# Building a Minibinder Against HflD, Round by Round

Our target is the high frequency lysogenization protein HflD homolog from Tenderia, or possibly one domain of it.

Target sequence: MQHSYREQVMAFGGIWQAVKLVQQVARQGHADTEPFEASLNTLFVTDPKTTEEVYGSVKHLVLGLETILDQFGDATNHRDMELTKYVIGLMHLERKLARAPALVDKLGSGIELATSQLQHFGSVSHENIIASLAETYANTISTLAPKIIVQGEQGHLSNSHNAAKVRALLLAGIRSTVLWHQCGGRRLGLLFNRKKMLNQTKELLNETY

Starting minibinder, the first baseline: MLLFKLAFEFLKLFLSKEELPEAEKYVRETYFLNDDDDDDDDDDDDDDKIFLALARVIDVLLYLKNGGKYSFYIV

Modelled complex:
């Protein structure tokens, strides 16, 4: 199946959106509602025909696409090393997950359970859905090394509901990282394609006006 | 060495121009201090060595910038 570069950059936006939301929860105890739900929704799209179908619309990726512009754009004083660290962590864990079919199967079973629960609870942002996704992360991704270390305010990070949101968002980040990889995304390619990636990101954002 | 140069090129993608001189210093010192012995050439790990070096440099820079202000949670 042929993958467009547009699709690769959409998935890249999904990665940066997930880690941006993690930063919000860790620092503020709260994430922007619309992108939070959009990122969690991607976990429940299990048979997409296209990359865009995973996200539903480019409008659902605005936070992630804007984060890409901040991180890779000409205004280098907007770059955030914390977000870069989380993205590097997700890319590393995705490589390890790809070589662990038993964990991939376990992750799939966890999503099937959460899908069944979603029919009952009605919203991906429901506390029980977030807890179910967080348990799936703990049973799969957290068994791999090195683990992602999240920094933030002690009061927010010690709260079990916020900890669950962080895990659920990182699971959504893994989902986008897998898709990014499937679309031809490669860690070393970031050195050679910065301007092309920025141009595609700007084109995607223009679609949302 | 080639791995050192590639790690620094990755830092240029993610750091501000104000952060680059300090980052170059840490990459040079960190890579030099850790470079002296483990040359097993594990094929799967070449890209991972670059990413690991980058992650370690970023962790040090974040610690120095934040002064230990934040709490950490292993996920």
């Amino acid at each position: 199946m042929q993958h467009s570069y547009r699709e690769q950059v959409m998935a890249f936006g999904g990665i940066w959106q997930a880690v941006k939301l993690v930063q919000q929860v860790a620092r503020q105890g709260h994430a922007d509602t619309e992108p939070f739900e959009a990122s969690l929704n991607t976990l429940f799209v299990t048979d997409p025909k296209t990359t865009e179908e995973v996200y539903g619309s480019v409008k659902h990726l605005v936070l992630g696409l804007e984060t890409i512009l901040d991180q890779f754009g000409d205004a280098t004083n907007h770059r955030d090393m914390e977000l870069t660290k989380y993205v590097i962590g997700l890319m590393h864990l995705e490589r390890k997950l790809a070589r662990a079919p038993a964990l991939v199967d376990k992750l799939g079973s966890g999503i099937e359970l959460a899908t069944s629960q979603l029919q009952h609870f009605g919203s991906v942002s429901h506390e029980n859905i977030i807890a179910s996704l967080a348990e799936t992360y703990a049973n799969t991704i957290s068994t791999l090394a090195p683990k992602i270390i999240v920094q933030g305010e002690q009061g927010h990070l010690s709260n079990s509901h916020n900890a669950a949101k962080v895990r659920a968002l990182l699971l959504a980040g893994i989902r986008s990282t897998v898709l990014w990889h499937q679309c031809g995304g490669r860690r070393l390619g970031l050195l050679f394609n910065r301007k092309k990636m920025l141009n595609q990101t700007k084109e995607l954002l223009n679609e949302t006006y | 060495m080639l791995l050192f140069k590639l790690a620094f090129e990755f830092l240029k993608l993610f750091l501000s121009k104000e952060e680059l001189p300090e980052a170059e210093k840490y990459v040079r010192e960190t890579y030099f201090l850790n470079d002296d012995d483990d040359d097993d050439d594990d094929d799967d790990d070449d890209d991972d060595k670059i990413f690991l070096a980058l992650a370690r440099v970023i962790d040090v820079l974040l610690y120095l910038k934040n002064g230990g202000k934040y709490s950490f949670y292993i996920v």

Every structure and every binding effect in this talk is a computed estimate, and only experiments could confirm them.

## Round 1: Leu62Arg

The first mutation swaps a greasy side chain for a charged one, Leu62Arg, in the binder's third helix. The predicted effect is negative, so the baseline keeps Leu62.

In the baseline, Leu62 rests against the target's Met81, Glu82 and Lys85. With arginine there, the model no longer settles on a reliable bound arrangement, so there are no new contacts to read. A likely reason is charge: arginine is poorly suited to the greasy surface of Met81 and sits in the neighborhood of another positive residue, Lys85. Glu82 offers an opposite charge, but in the prediction that isn't enough.

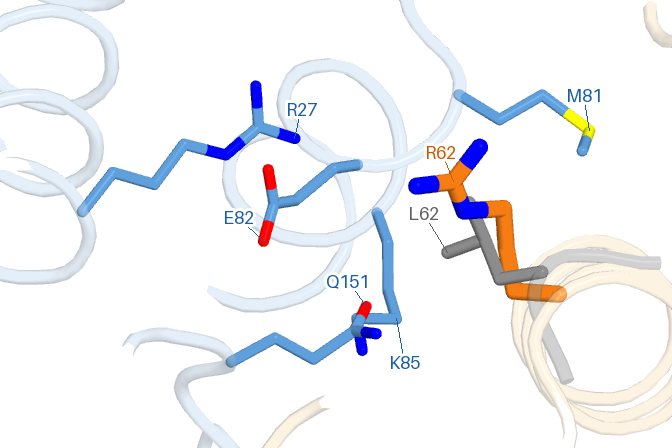
Close-up of Leu62Arg, with the old side chain in gray, the new one in orange and target residues including Met81, Glu82 and Lys85 in blue. These views use one predicted model apiece and draw its polar contacts as dashes; a bond that most other predictions lack is treated as absent in the text.

## Round 2: Phe51Tyr

Still in helix 3, we move to Phe51Tyr, which keeps the aromatic ring and adds a hydroxyl group. This is a poorer predicted binder, and the mutation is not carried forward.

Phe51 lies against two target residues, Ile88 and Arg187. The tyrosine version gives no dependable picture of the interface, so we can't say where its hydroxyl would end up. What we can infer is modest: the added polar group probably suits the surroundings of Ile88 less well than a plain ring does.

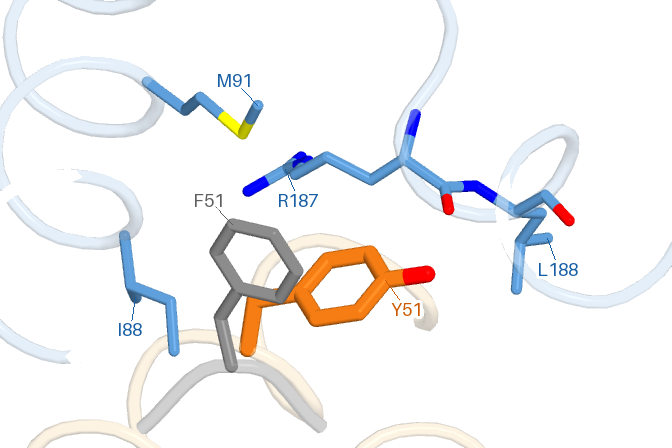
Close-up of Phe51Tyr, with the target's Ile88, Met91, Arg187 and Leu188 drawn.

## Round 3: Ser71Thr

Now to the strand near the binder's C-terminus, and a small change: Ser71Thr adds one methyl group and keeps the hydroxyl. Predicted binding is unchanged, and the baseline stays as it is.

The contacts agree with that. Before and after, residue 71 pairs backbone to backbone with the target's Gly152, and its side chain touches Gln154. Serine and threonine are close in size and polarity, and a hydrogen bond between backbones doesn't draw on the side chain directly, which probably explains why so little happens.

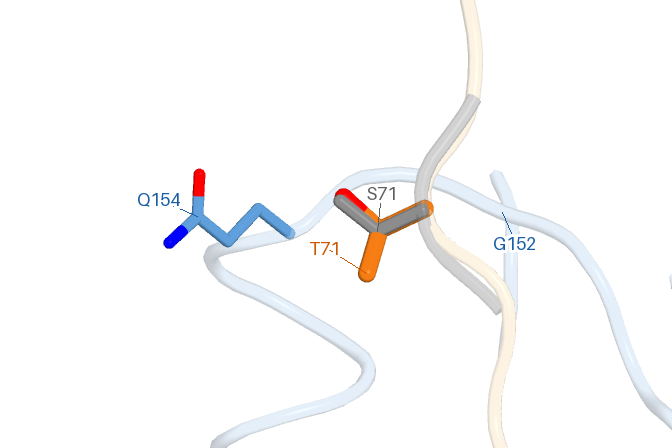
Close-up of Ser71Thr beside the target's Gly152 and Gln154.

## Round 4: Asp48Glu

Asp48Glu, near the start of helix 3, lengthens an acidic side chain without altering its charge. The modelled interaction is about as strong as before, so aspartate remains in the baseline.

Asp48 forms salt bridges with the target's Arg95 and Arg187 and also touches His92. Glutamate keeps all of this and adds a hydrogen bond to His92. That extra bond brings no visible gain in the prediction. The negative charge facing two arginines is preserved, and this is plausibly what matters most here.

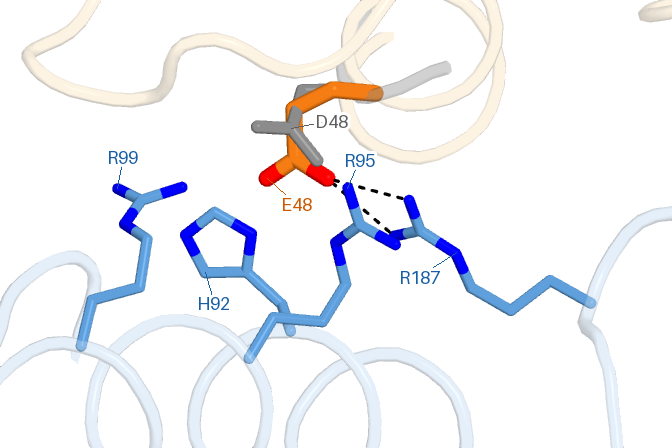
Close-up of Asp48Glu, with the target's His92, Arg95, Arg99 and Arg187 drawn.

## Round 5: Leu15His

Leu15 sits in the loop that follows helix 1, and here it becomes histidine. Predicted binding is reduced, and Leu15 stays.

This residue does two jobs in the baseline. Its backbone makes a hydrogen bond to the target's Arg79, while its side chain covers Met81. For the histidine version, the model finds no arrangement it can stand behind. Histidine is more polar than leucine, so it is probably a weaker partner for Met81, the same target residue that Leu62 touches.

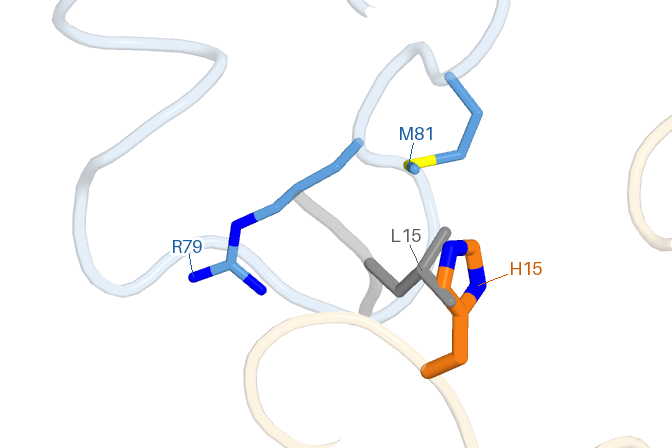
Close-up of Leu15His beside the target's Arg79 and Met81.

## Round 6: Leu54Tyr

Back in helix 3, Leu54Tyr replaces a compact greasy side chain with a larger aromatic one that carries a hydroxyl. The model rates it a poorer predicted binder, and the baseline does not move.

Leu54 has a single listed partner on the target, Ile88. Once tyrosine is in place, the bound arrangement becomes uncertain. Size and polarity both change in this mutation, so either could be responsible; the likeliest reading is that the space beside Ile88 favors something smaller and fully greasy.

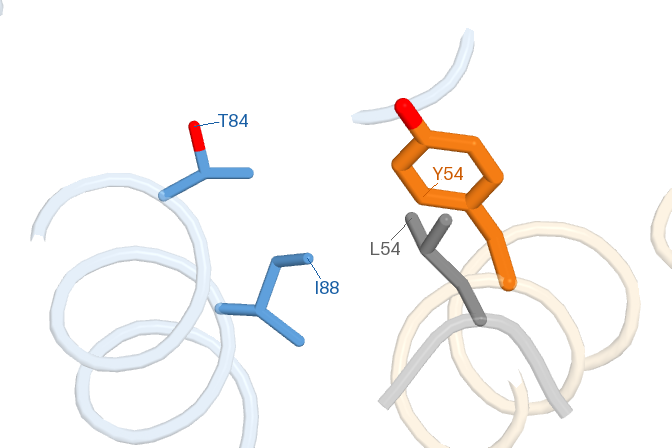
Close-up of Leu54Tyr, with the target's Thr84 and Ile88 drawn.

## Round 7: Phe51Pro

We return to position 51 with a very different substitution, Phe51Pro. The predicted effect is negative, and phenylalanine is kept.

Recall that Phe51 touches Ile88 and Arg187 on the target. Proline removes the aromatic ring, and it is also well known for disrupting helices when placed inside one. Either effect could account for the unreliable interface that results. Together with the tyrosine round, this says that neither keeping the ring with a hydroxyl nor dropping the ring altogether matches phenylalanine in the predictions.

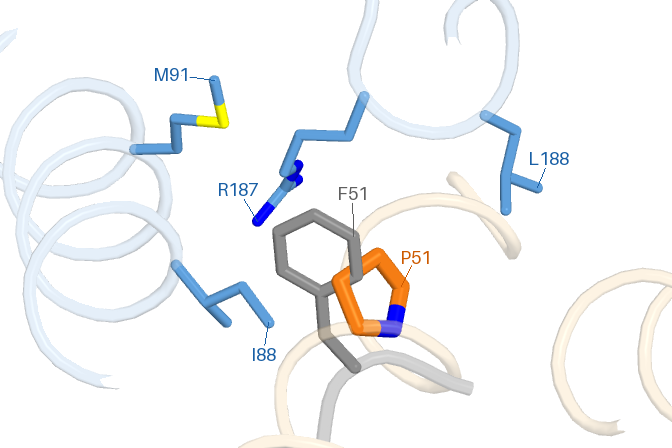
Close-up of Phe51Pro, with the target's Ile88, Met91, Arg187 and Leu188 drawn.

## Round 8: Val75Asp

Val75 is the binder's very last residue, and Val75Asp gives it a negatively charged side chain. The modelled interaction gets weaker, so valine stays.

Val75 is a busy residue. It touches the target's Tyr137, Val150, Arg167 and Leu170, and its backbone makes hydrogen bonds to Ser142 and to the backbone of Ile148. With aspartate, none of this can be read with confidence. Arg167 might seem to welcome a negative charge, but most of the surroundings are greasy, and a charge there probably costs more than it returns.

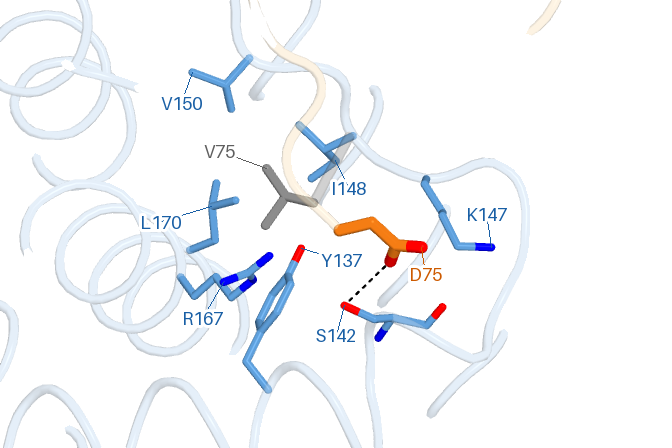
Close-up of Val75Asp among target residues including Tyr137, Val150, Arg167 and Leu170.

## Round 9: Val75Leu

The same position now takes a greasy residue slightly larger than valine: Val75Leu. Again this is a poorer predicted binder, and the baseline is untouched.

The starting contacts are those we have just seen, and once more the model gives no trustworthy arrangement for the replacement. This time polarity can't be the reason, because leucine is as greasy as the site seems to ask for. The contacts don't explain the result, and it is fairer to leave it open.

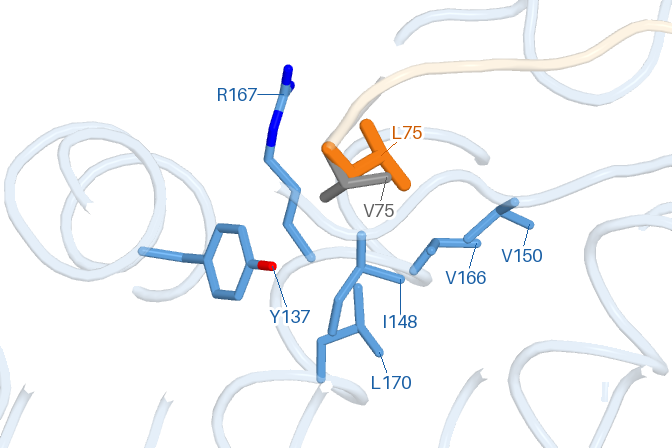
Close-up of Val75Leu among target residues including Tyr137, Val150, Val166 and Leu170.

## Round 10: Asp47Glu

Asp47Glu, at the start of helix 3, is another acidic swap, one carbon longer with the same charge. Predicted binding is greatly improved, and Glu47 joins the baseline.

Asp47 touches only Leu188 on the target. Glu47 keeps that contact and adds Arg187, with a salt bridge to it. The longer side chain plausibly gains by bringing its negative charge to that arginine. Elsewhere, the binder's Tyr70 picks up a hydrogen bond to the target's Arg27, while the binder's Leu13 gains contact with the target's Phe72 and loses Leu191. These shifts may contribute too, so the salt bridge needn't be the whole story.

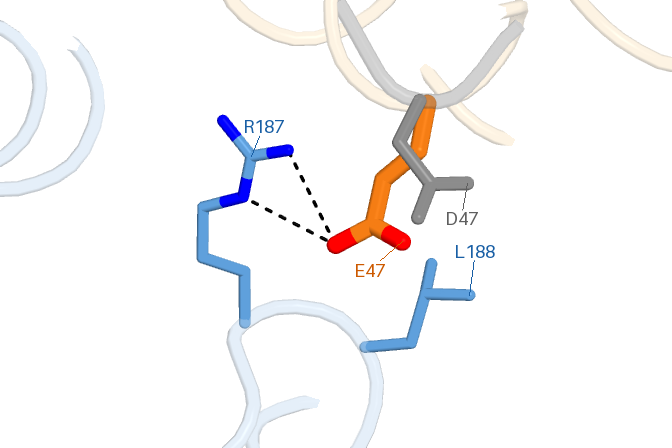
Close-up of Asp47Glu beside the target's Arg187 and Leu188.

## Round 11: Asp44Leu

With Glu47 in place, the next mutation is Asp44Leu, in the acidic loop just before helix 3. It is a better predicted binder, and the baseline now carries both Leu44 and Glu47.

The local contacts are thin. Asp44 only grazes the target's Arg99, and Leu44 only grazes His92. Away from the mutation, the binder's Leu13 recovers its contact with Leu191. None of this clearly accounts for the improvement, particularly since an acidic residue near an arginine sounds like something worth keeping. We take the gain as predicted and leave its cause unsettled.

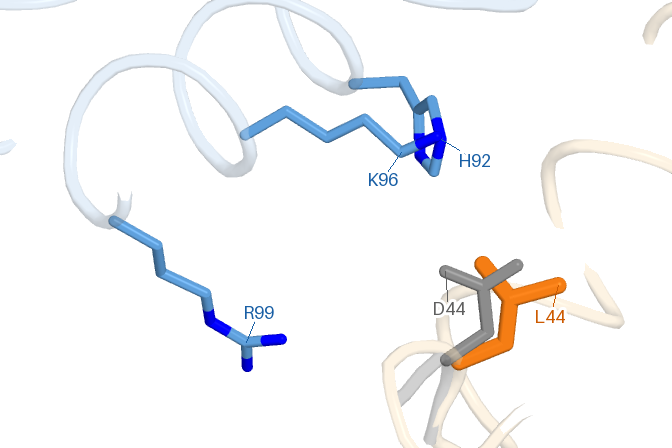
Close-up of Asp44Leu, with the target's His92, Lys96 and Arg99 drawn.

## Round 12: Leu13Phe

On helix 1, Leu13Phe trades a leucine for a bulkier aromatic ring. Predicted binding is reduced, and Leu13 remains.

Leu13 touches the target's Phe72, Leu190, Leu191 and Arg194, and its backbone makes a hydrogen bond to Arg79. Phenylalanine keeps every one of those contacts. The only listed loss is elsewhere, where the binder's Ser16 lets go of Thr76. Perhaps the larger ring fits less comfortably and disturbs its neighborhood, but the contacts give only faint support for that.

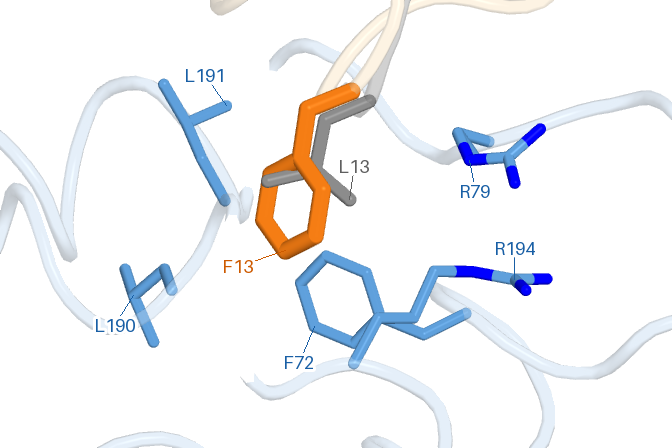
Close-up of Leu13Phe among the target's Phe72, Arg79, Leu190, Leu191 and Arg194.

## Round 13: Val75Met

Position 75 comes back once more, this time as Val75Met, a longer and more flexible greasy side chain. Predicted binding is essentially level with the baseline, which keeps valine.

Methionine holds all of valine's contacts and adds the target's Val166. Nearby, the binder's Tyr70 gains Glu153 and the backbone of Ile74 gains a hydrogen bond to Arg167, while Ser71 loses Gln154 and Tyr73 loses its hydrogen bond to Arg167. Those gains and losses may roughly cancel. Since methionine is also larger than valine, size alone doesn't explain the leucine result.

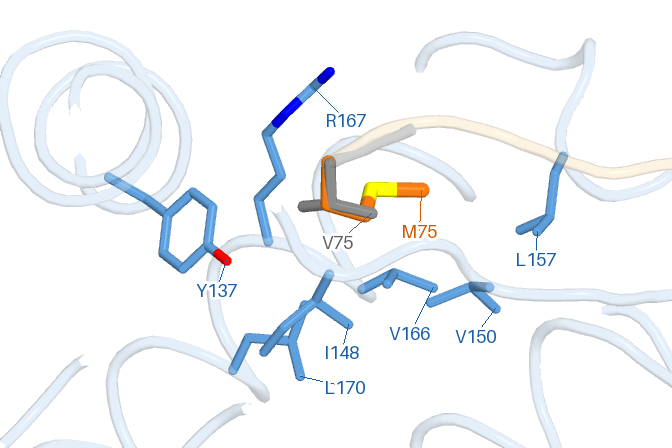
Close-up of Val75Met among target residues including Tyr137, Val150, Val166, Arg167 and Leu170.

## Round 14: Phe14Leu

Phe14Leu, on helix 1, removes an aromatic ring. The predicted effect is negative, and the baseline retains Phe14.

Both versions touch the same two target residues, Phe72 and Thr84. The one listed loss lies with a neighbor, as the binder's Phe10 gives up its contact with Arg187. A reasonable inference is that leucine, smaller and without a ring, makes a less satisfying partner for the target's aromatic Phe72, even though the contact itself survives.

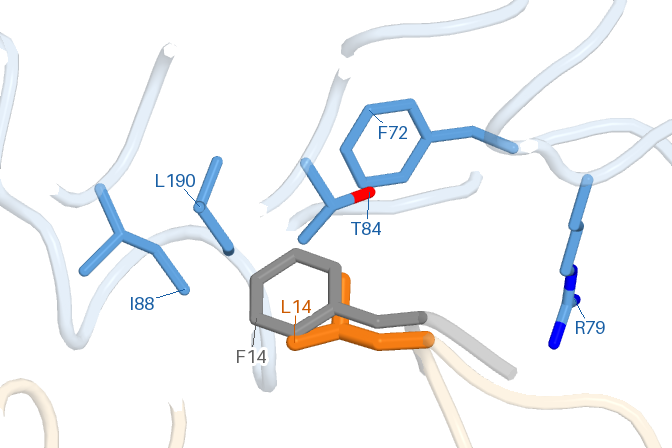
Close-up of Phe14Leu, with target residues including Phe72 and Thr84 drawn.

## Round 15: Ala55Tyr

Ala55Tyr puts a large aromatic side chain in helix 3 where there was hardly any side chain at all. The modelled interaction is neither stronger nor weaker overall, and Ala55 stays.

Alanine is only marginally near the target's Ile88. Tyrosine reaches Lys85, Ile88 and Gly89, which looks like a gain. Meanwhile the C-terminal strand rearranges: the binder's Phe72 acquires a backbone pairing with Gly152 and contacts with Gln154 and Leu157, but Ser71 loses its own pairing with Gly152, and Tyr70 loses Gln151 and Gly152. The new contacts are probably offset by those losses.

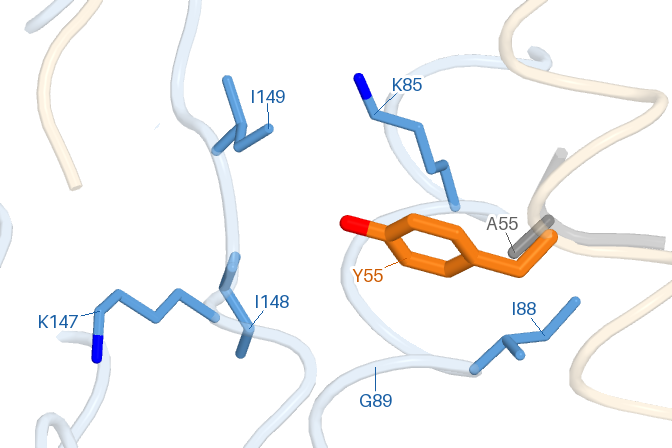
Close-up of Ala55Tyr, with target residues including Lys85, Ile88 and Gly89 drawn.

## Round 16: Asp45Glu

Asp45Glu is one more lengthened acid, in the loop before helix 3. Predicted binding holds steady, and aspartate is kept.

Either residue forms a salt bridge with the target's Arg95. The glutamate version also shows a hydrogen bond from the backbone of the binder's Lys17 to Thr76, with no predicted benefit overall. As at position 48, the charge is already well placed, so extra length probably has little to add.

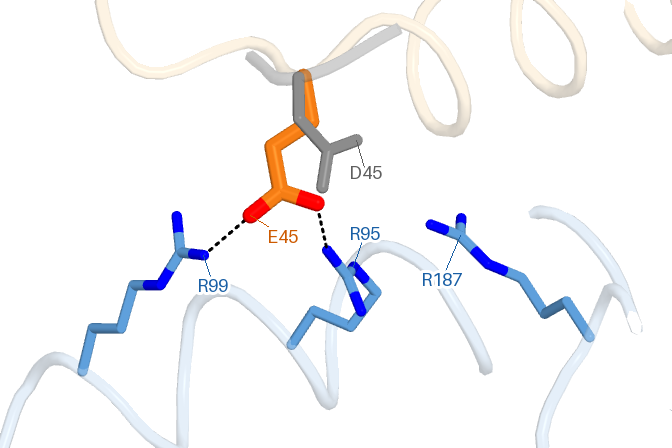
Close-up of Asp45Glu, with the target's Arg95, Arg99 and Arg187 drawn.

## The final design

The best predicted binder is the baseline carrying Asp47Glu and Asp44Leu, and its predicted binding is far better than that of the starting design.

Final sequence: MLLFKLAFEFLKLFLSKEELPEAEKYVRETYFLNDDDDDDDDDLDDEDKIFLALARVIDVLLYLKNGGKYSFYIV

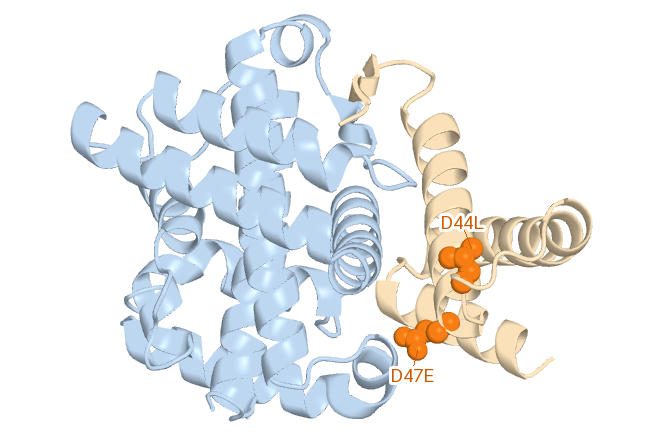
The whole final complex, with the target in pale blue, the binder in pale orange and the side chains that differ from the start, Leu44 and Glu47, as orange spheres.

## What this target wants from a binder

The predictions favor a greasy face on the binder, met by acids at one end. Along helix 3, Leu62 and Leu54 cover Met81 and Ile88, and the polar or charged replacements tried there are predicted to bind less well. Phe51 is best left as a plain aromatic ring. Leu15 should stay greasy over Met81. On helix 1, the model prefers leucine at position 13 and phenylalanine at 14, so greasiness alone isn't enough; the particular side chain counts.

Around the target's Arg95 and Arg187, the predictions favor negative charge. Length matters at position 47, where glutamate gains a salt bridge that aspartate lacks, but makes little difference at 45 or 48. Not every acid in that stretch is needed, since leucine is preferred at 44, for reasons the contacts leave open.

At the C-terminus, the strand pairs with the target largely through its backbone, and position 71 accepts serine or threonine. Position 75 favors valine or methionine, while aspartate and, less explicably, leucine do worse. The things to avoid are charge or added polarity against Met81 and Ile88, proline at position 51, and the assumption that more contacts mean better binding: Ala55Tyr gains several near its own position and is predicted to do no better.